The target, a bacterial DUF4325 domain-containing protein: MDKLIIKIANDYTTIPGVREEIEGDFPGEEFLEKILLPKFKQALTEKKKLLIDLDGTAGYATSFLEAAFGGLAREYKESKIVLANLEFKSDDDPFLEDDIIEYIKEANEK

The starting design, a 94-residue minibinder: SESRLLREALRILREFLRVPTKENAERAGRAVARLIERYAESGEVVFRVFRELFREMSREDLKNFLRGARKELKTYRFVVAFNRALREWLRRNQ

The predicted pose of the binder on its target:
């Protein structure tokens, strides 16, 4: 039952990866570097799953999701390690998990 | 240029409606999103466009269309409008 949790809307931004003319960018690369990768490393060390709560944002662009989750998979050079240790909550958009899983798988395919 | 982009998008949409393969749905999503990014005046227009398009889609067609559209939508108010239309579809298709 013990999981580490990232809620993107609370822990990073409510506008992930979308270009906002006034406020600038919240790119997936920054999210990966500052939040996702450190927390994923912690989860592996503690032998816990990392739950990604995707609810509460304005929505997601492919570029954000691919940069974050594909980037995580590229960091470990094996998509299976990432897939085995992530869980997703996405009631706002139930189609999103399948897309993210594909980005993770594709990140290390030749 | 403007009419060429619109004509191409309409051709892609008609092909998707005639033969709703995964590929055609994804292409339709990308094509509609490109039009929106170039020409849409407001989030409200975008919401109405997606609401009407989604009304005719099966769950599988919608899944593939969303995958395509998500690749091309970048403007905040259009992403918000897109997700608003999706949530309305989900409520109606429980």

The site combines target loops around I15–V18, T57–A61 and D91–P94 with a helical surface carrying F95, L96 and the acidic D98, D99, E102 and E106. The binder lays helix 4 along the helical surface and helix 5 across the loops. Every structure and binding outcome here is a computed prediction, with no affinity measurement behind it. Each round changes the current lead, the best binder design up to that point.

What does A25→M/R27→E/L35→E/N83→Q do to the starting design?

Prediction: A large gain, and this becomes the current lead. Only position 83, on helix 5, touches the target. Asparagine hydrogen-bonds to the backbone of target A58, whereas the longer glutamine reaches the backbone of D92 and rests against G59. Binder K71 also gains salt bridges to target E66 and E106, while binder K74 loses its backbone bond to target R19. Q83 is a plausible contributor, but its effect cannot be separated from the helix 2 changes.

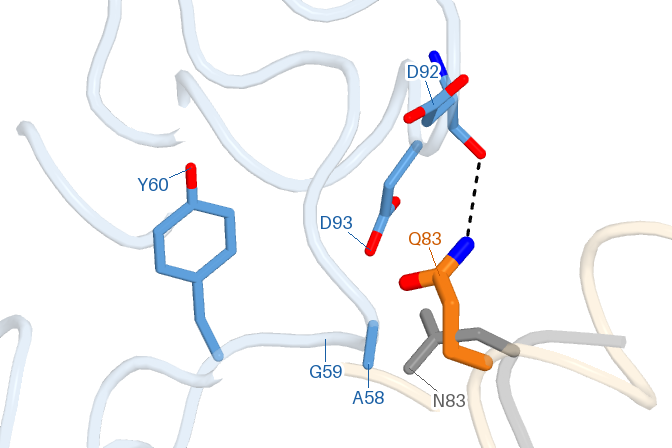
N83→Q near target A58, G59 and D92, with the old side chain gray, the new one orange and target residues blue. These views use one predicted model apiece and draw its polar contacts as dashes; some don't hold up in repeat predictions, and the text doesn't count them.

How does R70→M fare on helix 4?

Prediction: It is expected to bind much worse. The arginine forms salt bridges with target D93 and D99, lies against L96 and makes a backbone hydrogen bond to T62. Methionine is long but uncharged, and the variant has no reliable docked position, which suggests that the charge pairing matters.

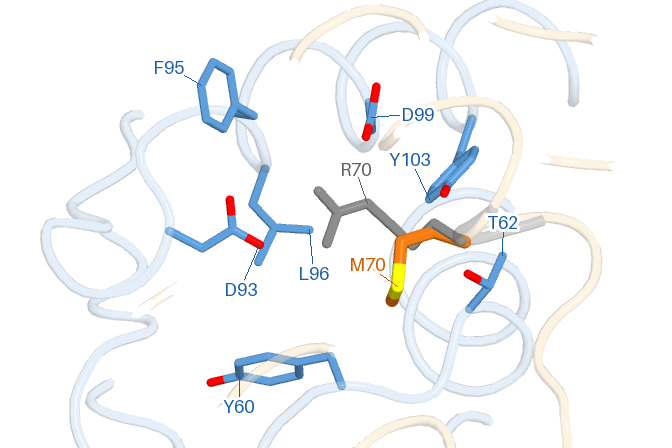
R70→M overlaid on the earlier design's pose, with target T62, D93, L96 and D99.

What about R87→N on helix 5?

Prediction: A large loss. In the current lead, this arginine only grazes target T57, yet with asparagine the binder cannot be placed with confidence. So faint a contact does not explain the result.

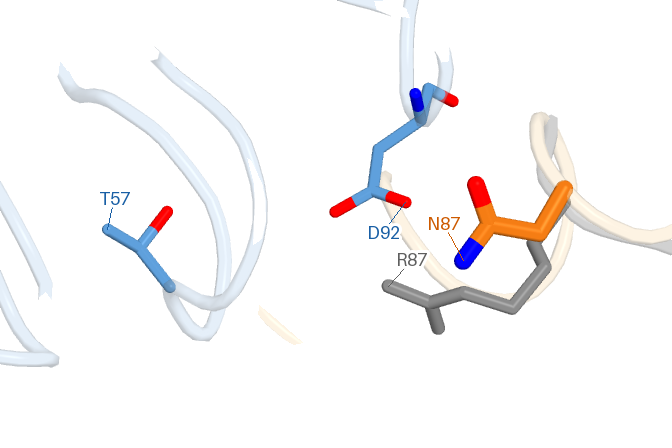
R87→N beside target T57 and D92.

What happens with R67→K/Y76→H/V80→A/L90→Y?

Prediction: The set is predicted to be strongly deleterious, leaving the binding arrangement uncertain. In the current lead, binder R67 pairs with target D99, Y76 sits against target I15, V18 and G59, V80 meets target A58, and L90 meets target P94. Smaller residues at 76 and 80 may leave the loops poorly covered, but no single change can be blamed.

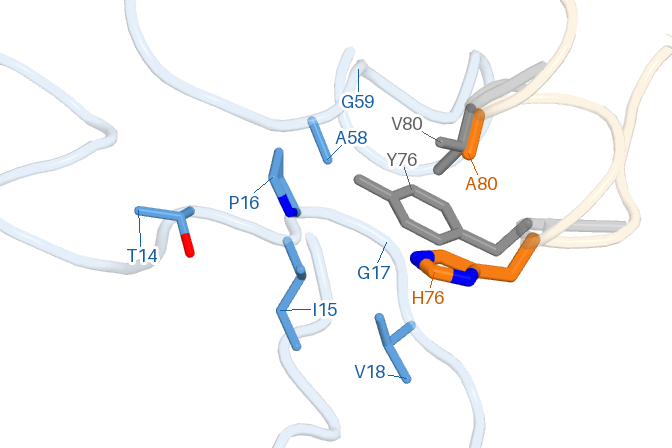
Y76→H/V80→A overlaid on the earlier design's pose, with target I15, V18, A58 and G59.

Where does K63→Y/R67→N/Y76→M/V79→W take the design?

Prediction: This variant is modelled to bind much worse, and no dependable complex emerges. It replaces the lysine against target F95, the arginine paired with D99 and the tyrosine that hydrogen-bonds to the G59 backbone. It also puts tryptophan where valine fits against target G59 and Y60. Lost polar contacts and crowding could both contribute.

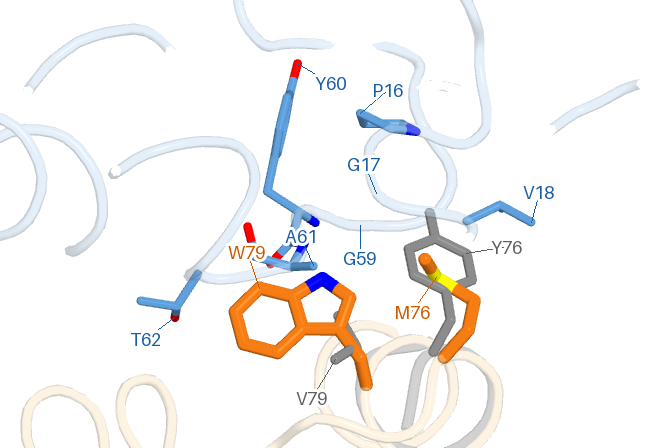
Y76→M/V79→W overlaid on the earlier design's pose, with target V18, G59 and Y60.

Does D61→M on helix 4 make a difference?

Prediction: It is predicted to be beneficial and joins the current lead. Neither side chain holds a steady contact with the target, although binder Y76 now also touches target G17. Removing a negative charge from a helix that faces an acidic surface might help, but direct contacts offer no explanation.

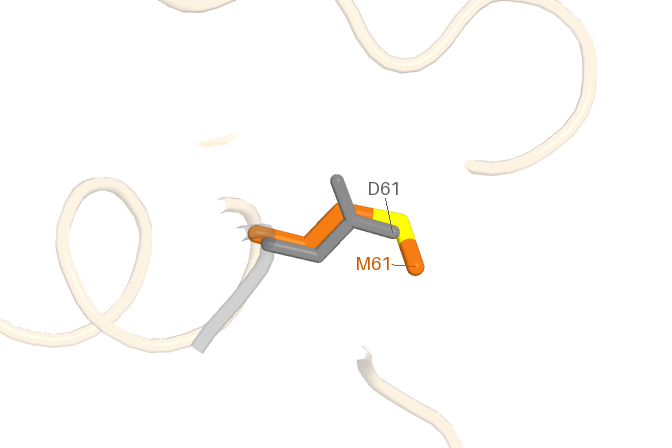
D61→M, with no target residue near enough to draw.

What is the effect of L66→P?

Prediction: A large loss in expected binding. Leucine lies against the ring of target F95, and the proline variant lacks a trustworthy placement. Proline has no backbone NH for a helical hydrogen bond, so it probably distorts helix 4 as well as removing nonpolar surface.

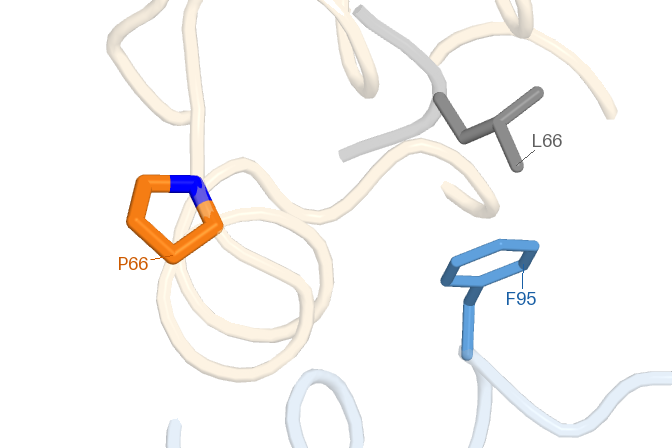
L66→P overlaid on the earlier design's pose, beside target F95.

How does helix 5 respond to V79→I?

Prediction: The design is predicted to bind worse. Valine nestles against target G59, Y60 and A61. Isoleucine loses Y60, and binder Y76 lets go of target G17 and G59, hydrogen bond included. One extra methylene seems enough to disturb a close fit against this loop.

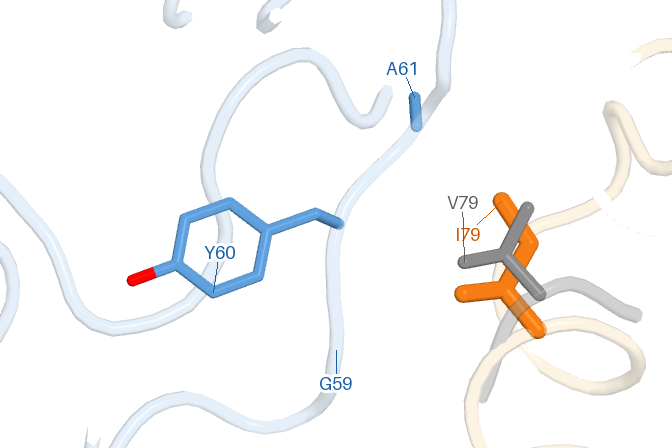
V79→I against target G59, Y60 and A61.

What does R70→A do?

Prediction: Modelled binding is much worse, with no convincing bound arrangement. Alanine can neither pair with target D93 and D99 nor cover L96 as arginine does. Since the longer methionine also fares badly, the likely requirement is reach combined with positive charge.

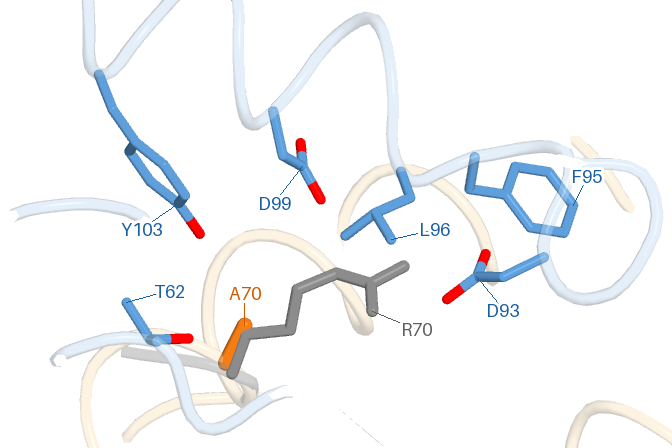
R70→A overlaid on the earlier design's pose, with target D93, L96 and D99.

And Q83→R?

Prediction: A large predicted loss. Glutamine touches target G59 and hydrogen-bonds to the D92 backbone, while arginine bonds to the T57 backbone and forms a salt bridge with D92. Meanwhile, binder K71 trades target Y103 and E106 for T62, and binder Y76 loses target G17. The new salt bridge apparently fails to pay for the rearrangement around it.

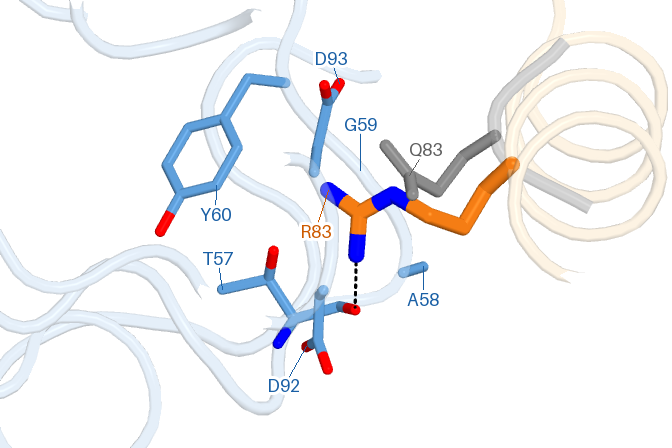
Q83→R among target T57, G59 and D92.

What comes of R59→V/L66→F/K71→A/R77→A?

Prediction: Together they are expected to be strongly deleterious. At binder position 59, valine only brushes target F95, which arginine lies against, while the new F66 keeps contact with that ring. Alanine at 71 makes a backbone hydrogen bond to target T62 but gives up salt bridges to E66 and E106 and contact with Y103. Position 77 has no lasting contact either way. Losing the lysine is a reasonable suspect, though this round does not isolate it.

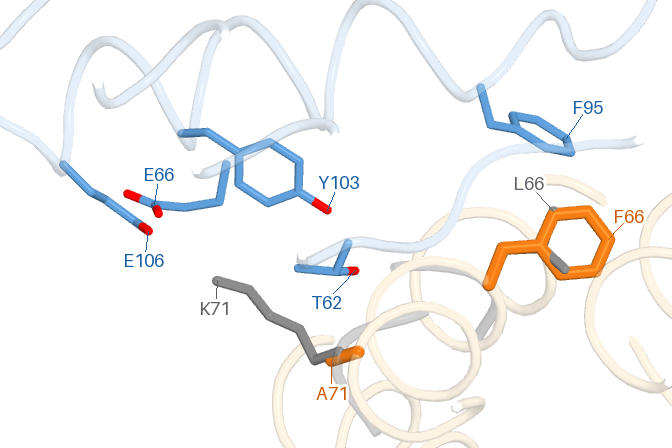
K71→A/L66→F with target T62, E66, F95, Y103 and E106.

How does T75→E play out in the loop before helix 5?

Prediction: The variant is predicted to bind better and becomes the current lead. Neither threonine nor glutamate steadily engages the target. Nearby, contact with target A58 passes from binder V80 to Q83, a small adjustment that does not clearly account for the gain.

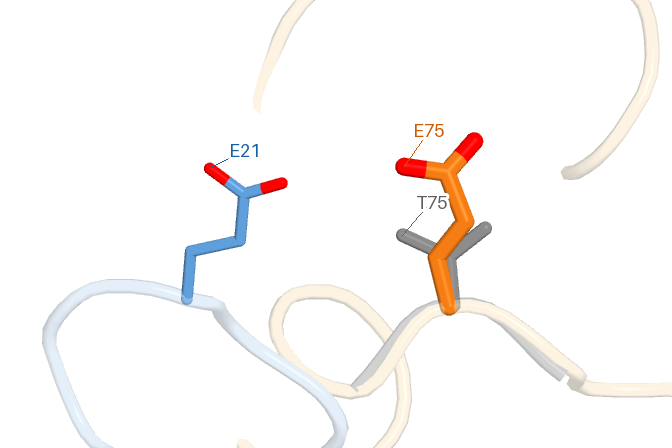
T75→E shown with target E21.

Does R92→E on helix 5 matter?

Prediction: The change is computed to be about neutral, so the current lead keeps R92. Neither residue makes a lasting contact with the target, which may be why this position tolerates a charge reversal.

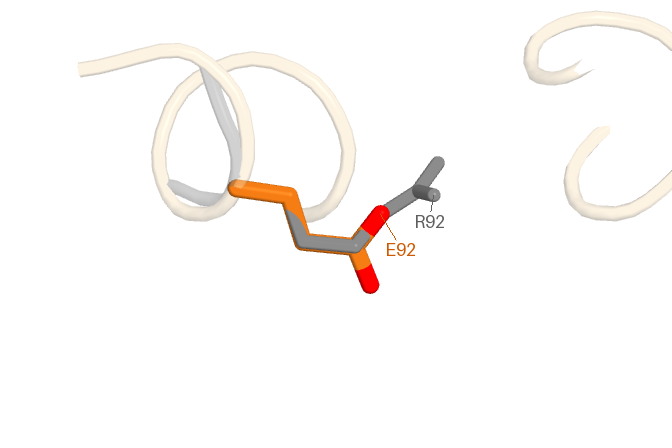
R92→E, with no target residue close enough to appear.

What follows from L90→A?

Prediction: The binder is expected to bind much worse. Alanine still touches target P94, but offers its ring far less surface than leucine. Binder R87 gains a salt bridge to target D92, while binder K71, Y76 and V79 lose packing against target Y103, G59 and A61, respectively. Leucine may help seat the whole interface.

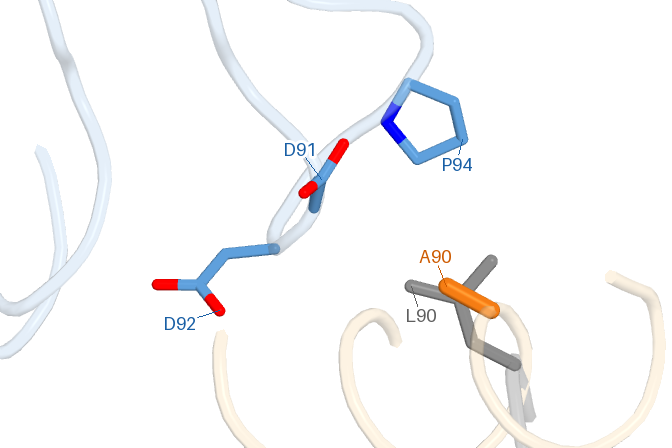
L90→A near target D91, D92 and P94.

How does L90→F compare with the current lead?

Prediction: A loss in computed binding. Phenylalanine keeps target P94 and also reaches F95, as does binder L62. However, binder W89 comes off target F95, and binder Q83 comes off target A58. The larger ring seems to make room for itself at its neighbors' expense.

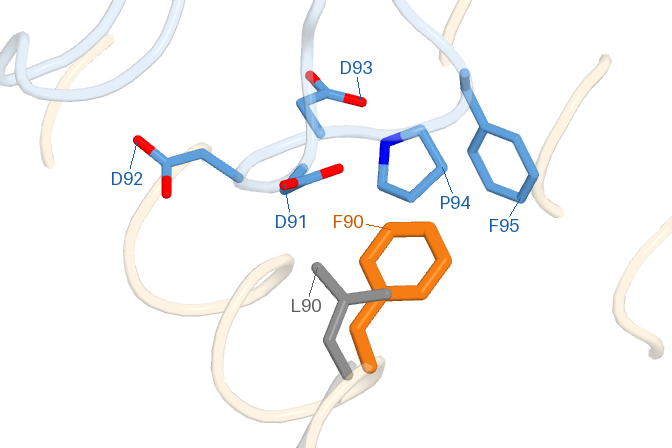
L90→F near target P94 and F95.

And what about L90→I?

Prediction: Expected binding is essentially unchanged, and leucine stays. Isoleucine preserves the contact with target P94, and binder L62 picks up target F95. Taken with alanine and phenylalanine, this suggests that a medium-sized aliphatic side chain best matches the proline ring.

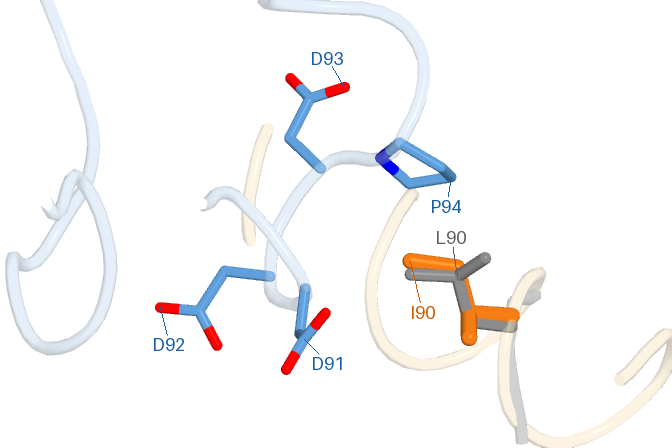
L90→I near target D92, D93 and P94.

What does S1→G/G29→A/K63→Y/Q83→L bring?

Prediction: A large predicted loss, with the binder's placement left in doubt. Positions 1 and 29 have no steady target contact in the current lead. Binder K63 lies against target F95 and pairs with D98, while binder Q83 touches target A58 and G59 and bonds to the D92 backbone. Tyrosine cannot supply that salt bridge, nor leucine that side-chain hydrogen bond, so either or both may contribute.

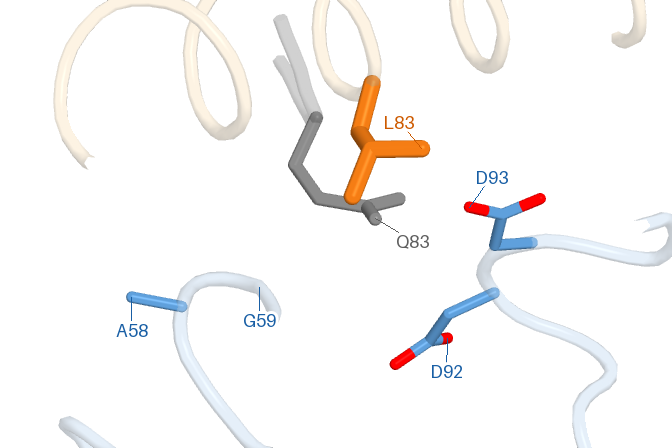
Q83→L with target A58, G59, D92 and D93.

How does the interface take V80→F?

Prediction: It is predicted to be strongly deleterious. Valine only skims target A58, whereas phenylalanine presses against I15, V18 and A58. Binder R87 gains a salt bridge to target D92, but binder Y76 loses its hydrogen bond to target G59, and binder K71 loses target Y103 and E106. The ring probably intrudes on the patch that Y76 occupies and shifts the binder.

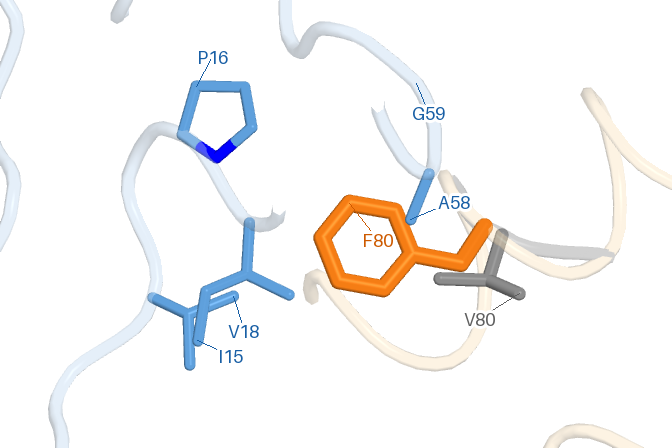
V80→F beside target I15, V18 and A58.

What happens under R59→G/R70→I/Y76→I/V80→I?

Prediction: Computed binding is much worse, and no well-defined complex results. The changes remove the arginine against target F95, the arginine bridging D93 and D99, and the tyrosine spanning I15, G17, V18 and G59, while adding bulk near A58. The other substitutions at binder R70 suggest that losing it could be enough, but the individual effects are unknown.

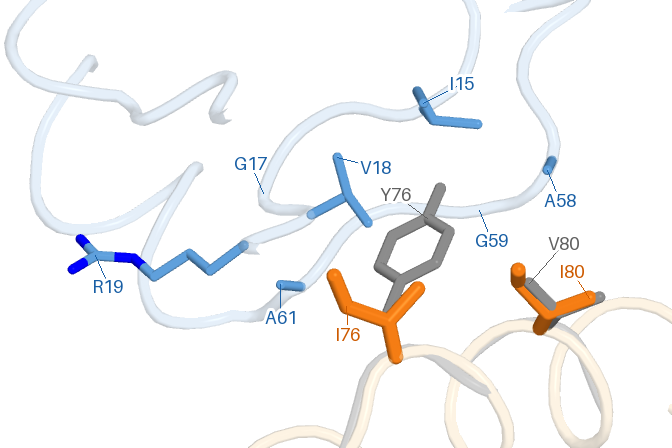
Y76→I/V80→I overlaid on the earlier design's pose, with target I15, G17, V18, A58 and G59.

The best design overall carries A25→M/R27→E/L35→E/D61→M/T75→E/N83→Q. It is predicted to bind much better than the start, and its interface is modelled with confidence.

Its sequence: SESRLLREALRILREFLRVPTKENMEEAGRAVAREIERYAESGEVVFRVFRELFREMSREMLKNFLRGARKELKEYRFVVAFQRALREWLRRNQ

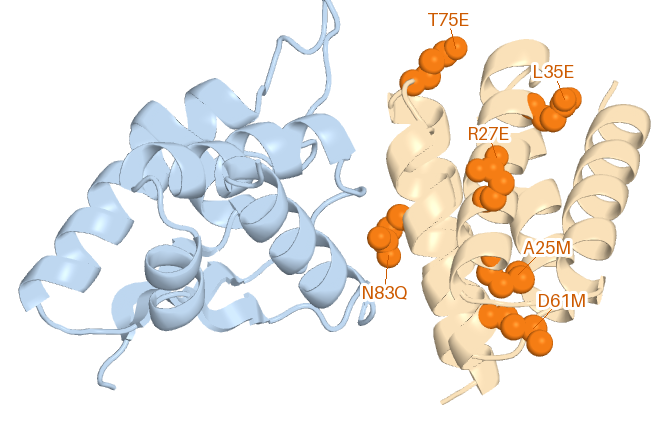
The final complex, with the target pale blue, the binder pale orange and side chains that differ from the start as orange spheres.

Against this target, the predictions favor long, positively charged side chains on binder helix 4. The clearest case is R70, which pairs with target D93 and D99. Binder K63 reaches target D98, R67 reaches target D99, and K71 reaches target E66 and E106, though these positions are only changed in combinations. Target F95 is surrounded by nonpolar surface from binder L66, L86 and W89, together with the stems of R59 and K63.

On helix 5, the predictions favor a close match in size: tyrosine at 76 across target I15, G17, V18 and G59, compact valines at 79 and 80, glutamine at 83 to bond with the target D92 backbone, and leucine or isoleucine at 90 against target P94. They also favor keeping binder R87 and adopting M61 and E75, for reasons the contacts leave open.

The predictions argue against removing the charge at binder position 70, putting proline at 66, shrinking 90 to alanine, or adding bulk at 79, 80, 83 or 90. On this surface, a larger side chain can gain a local contact and still lower predicted binding, apparently by unsettling the contacts already in place.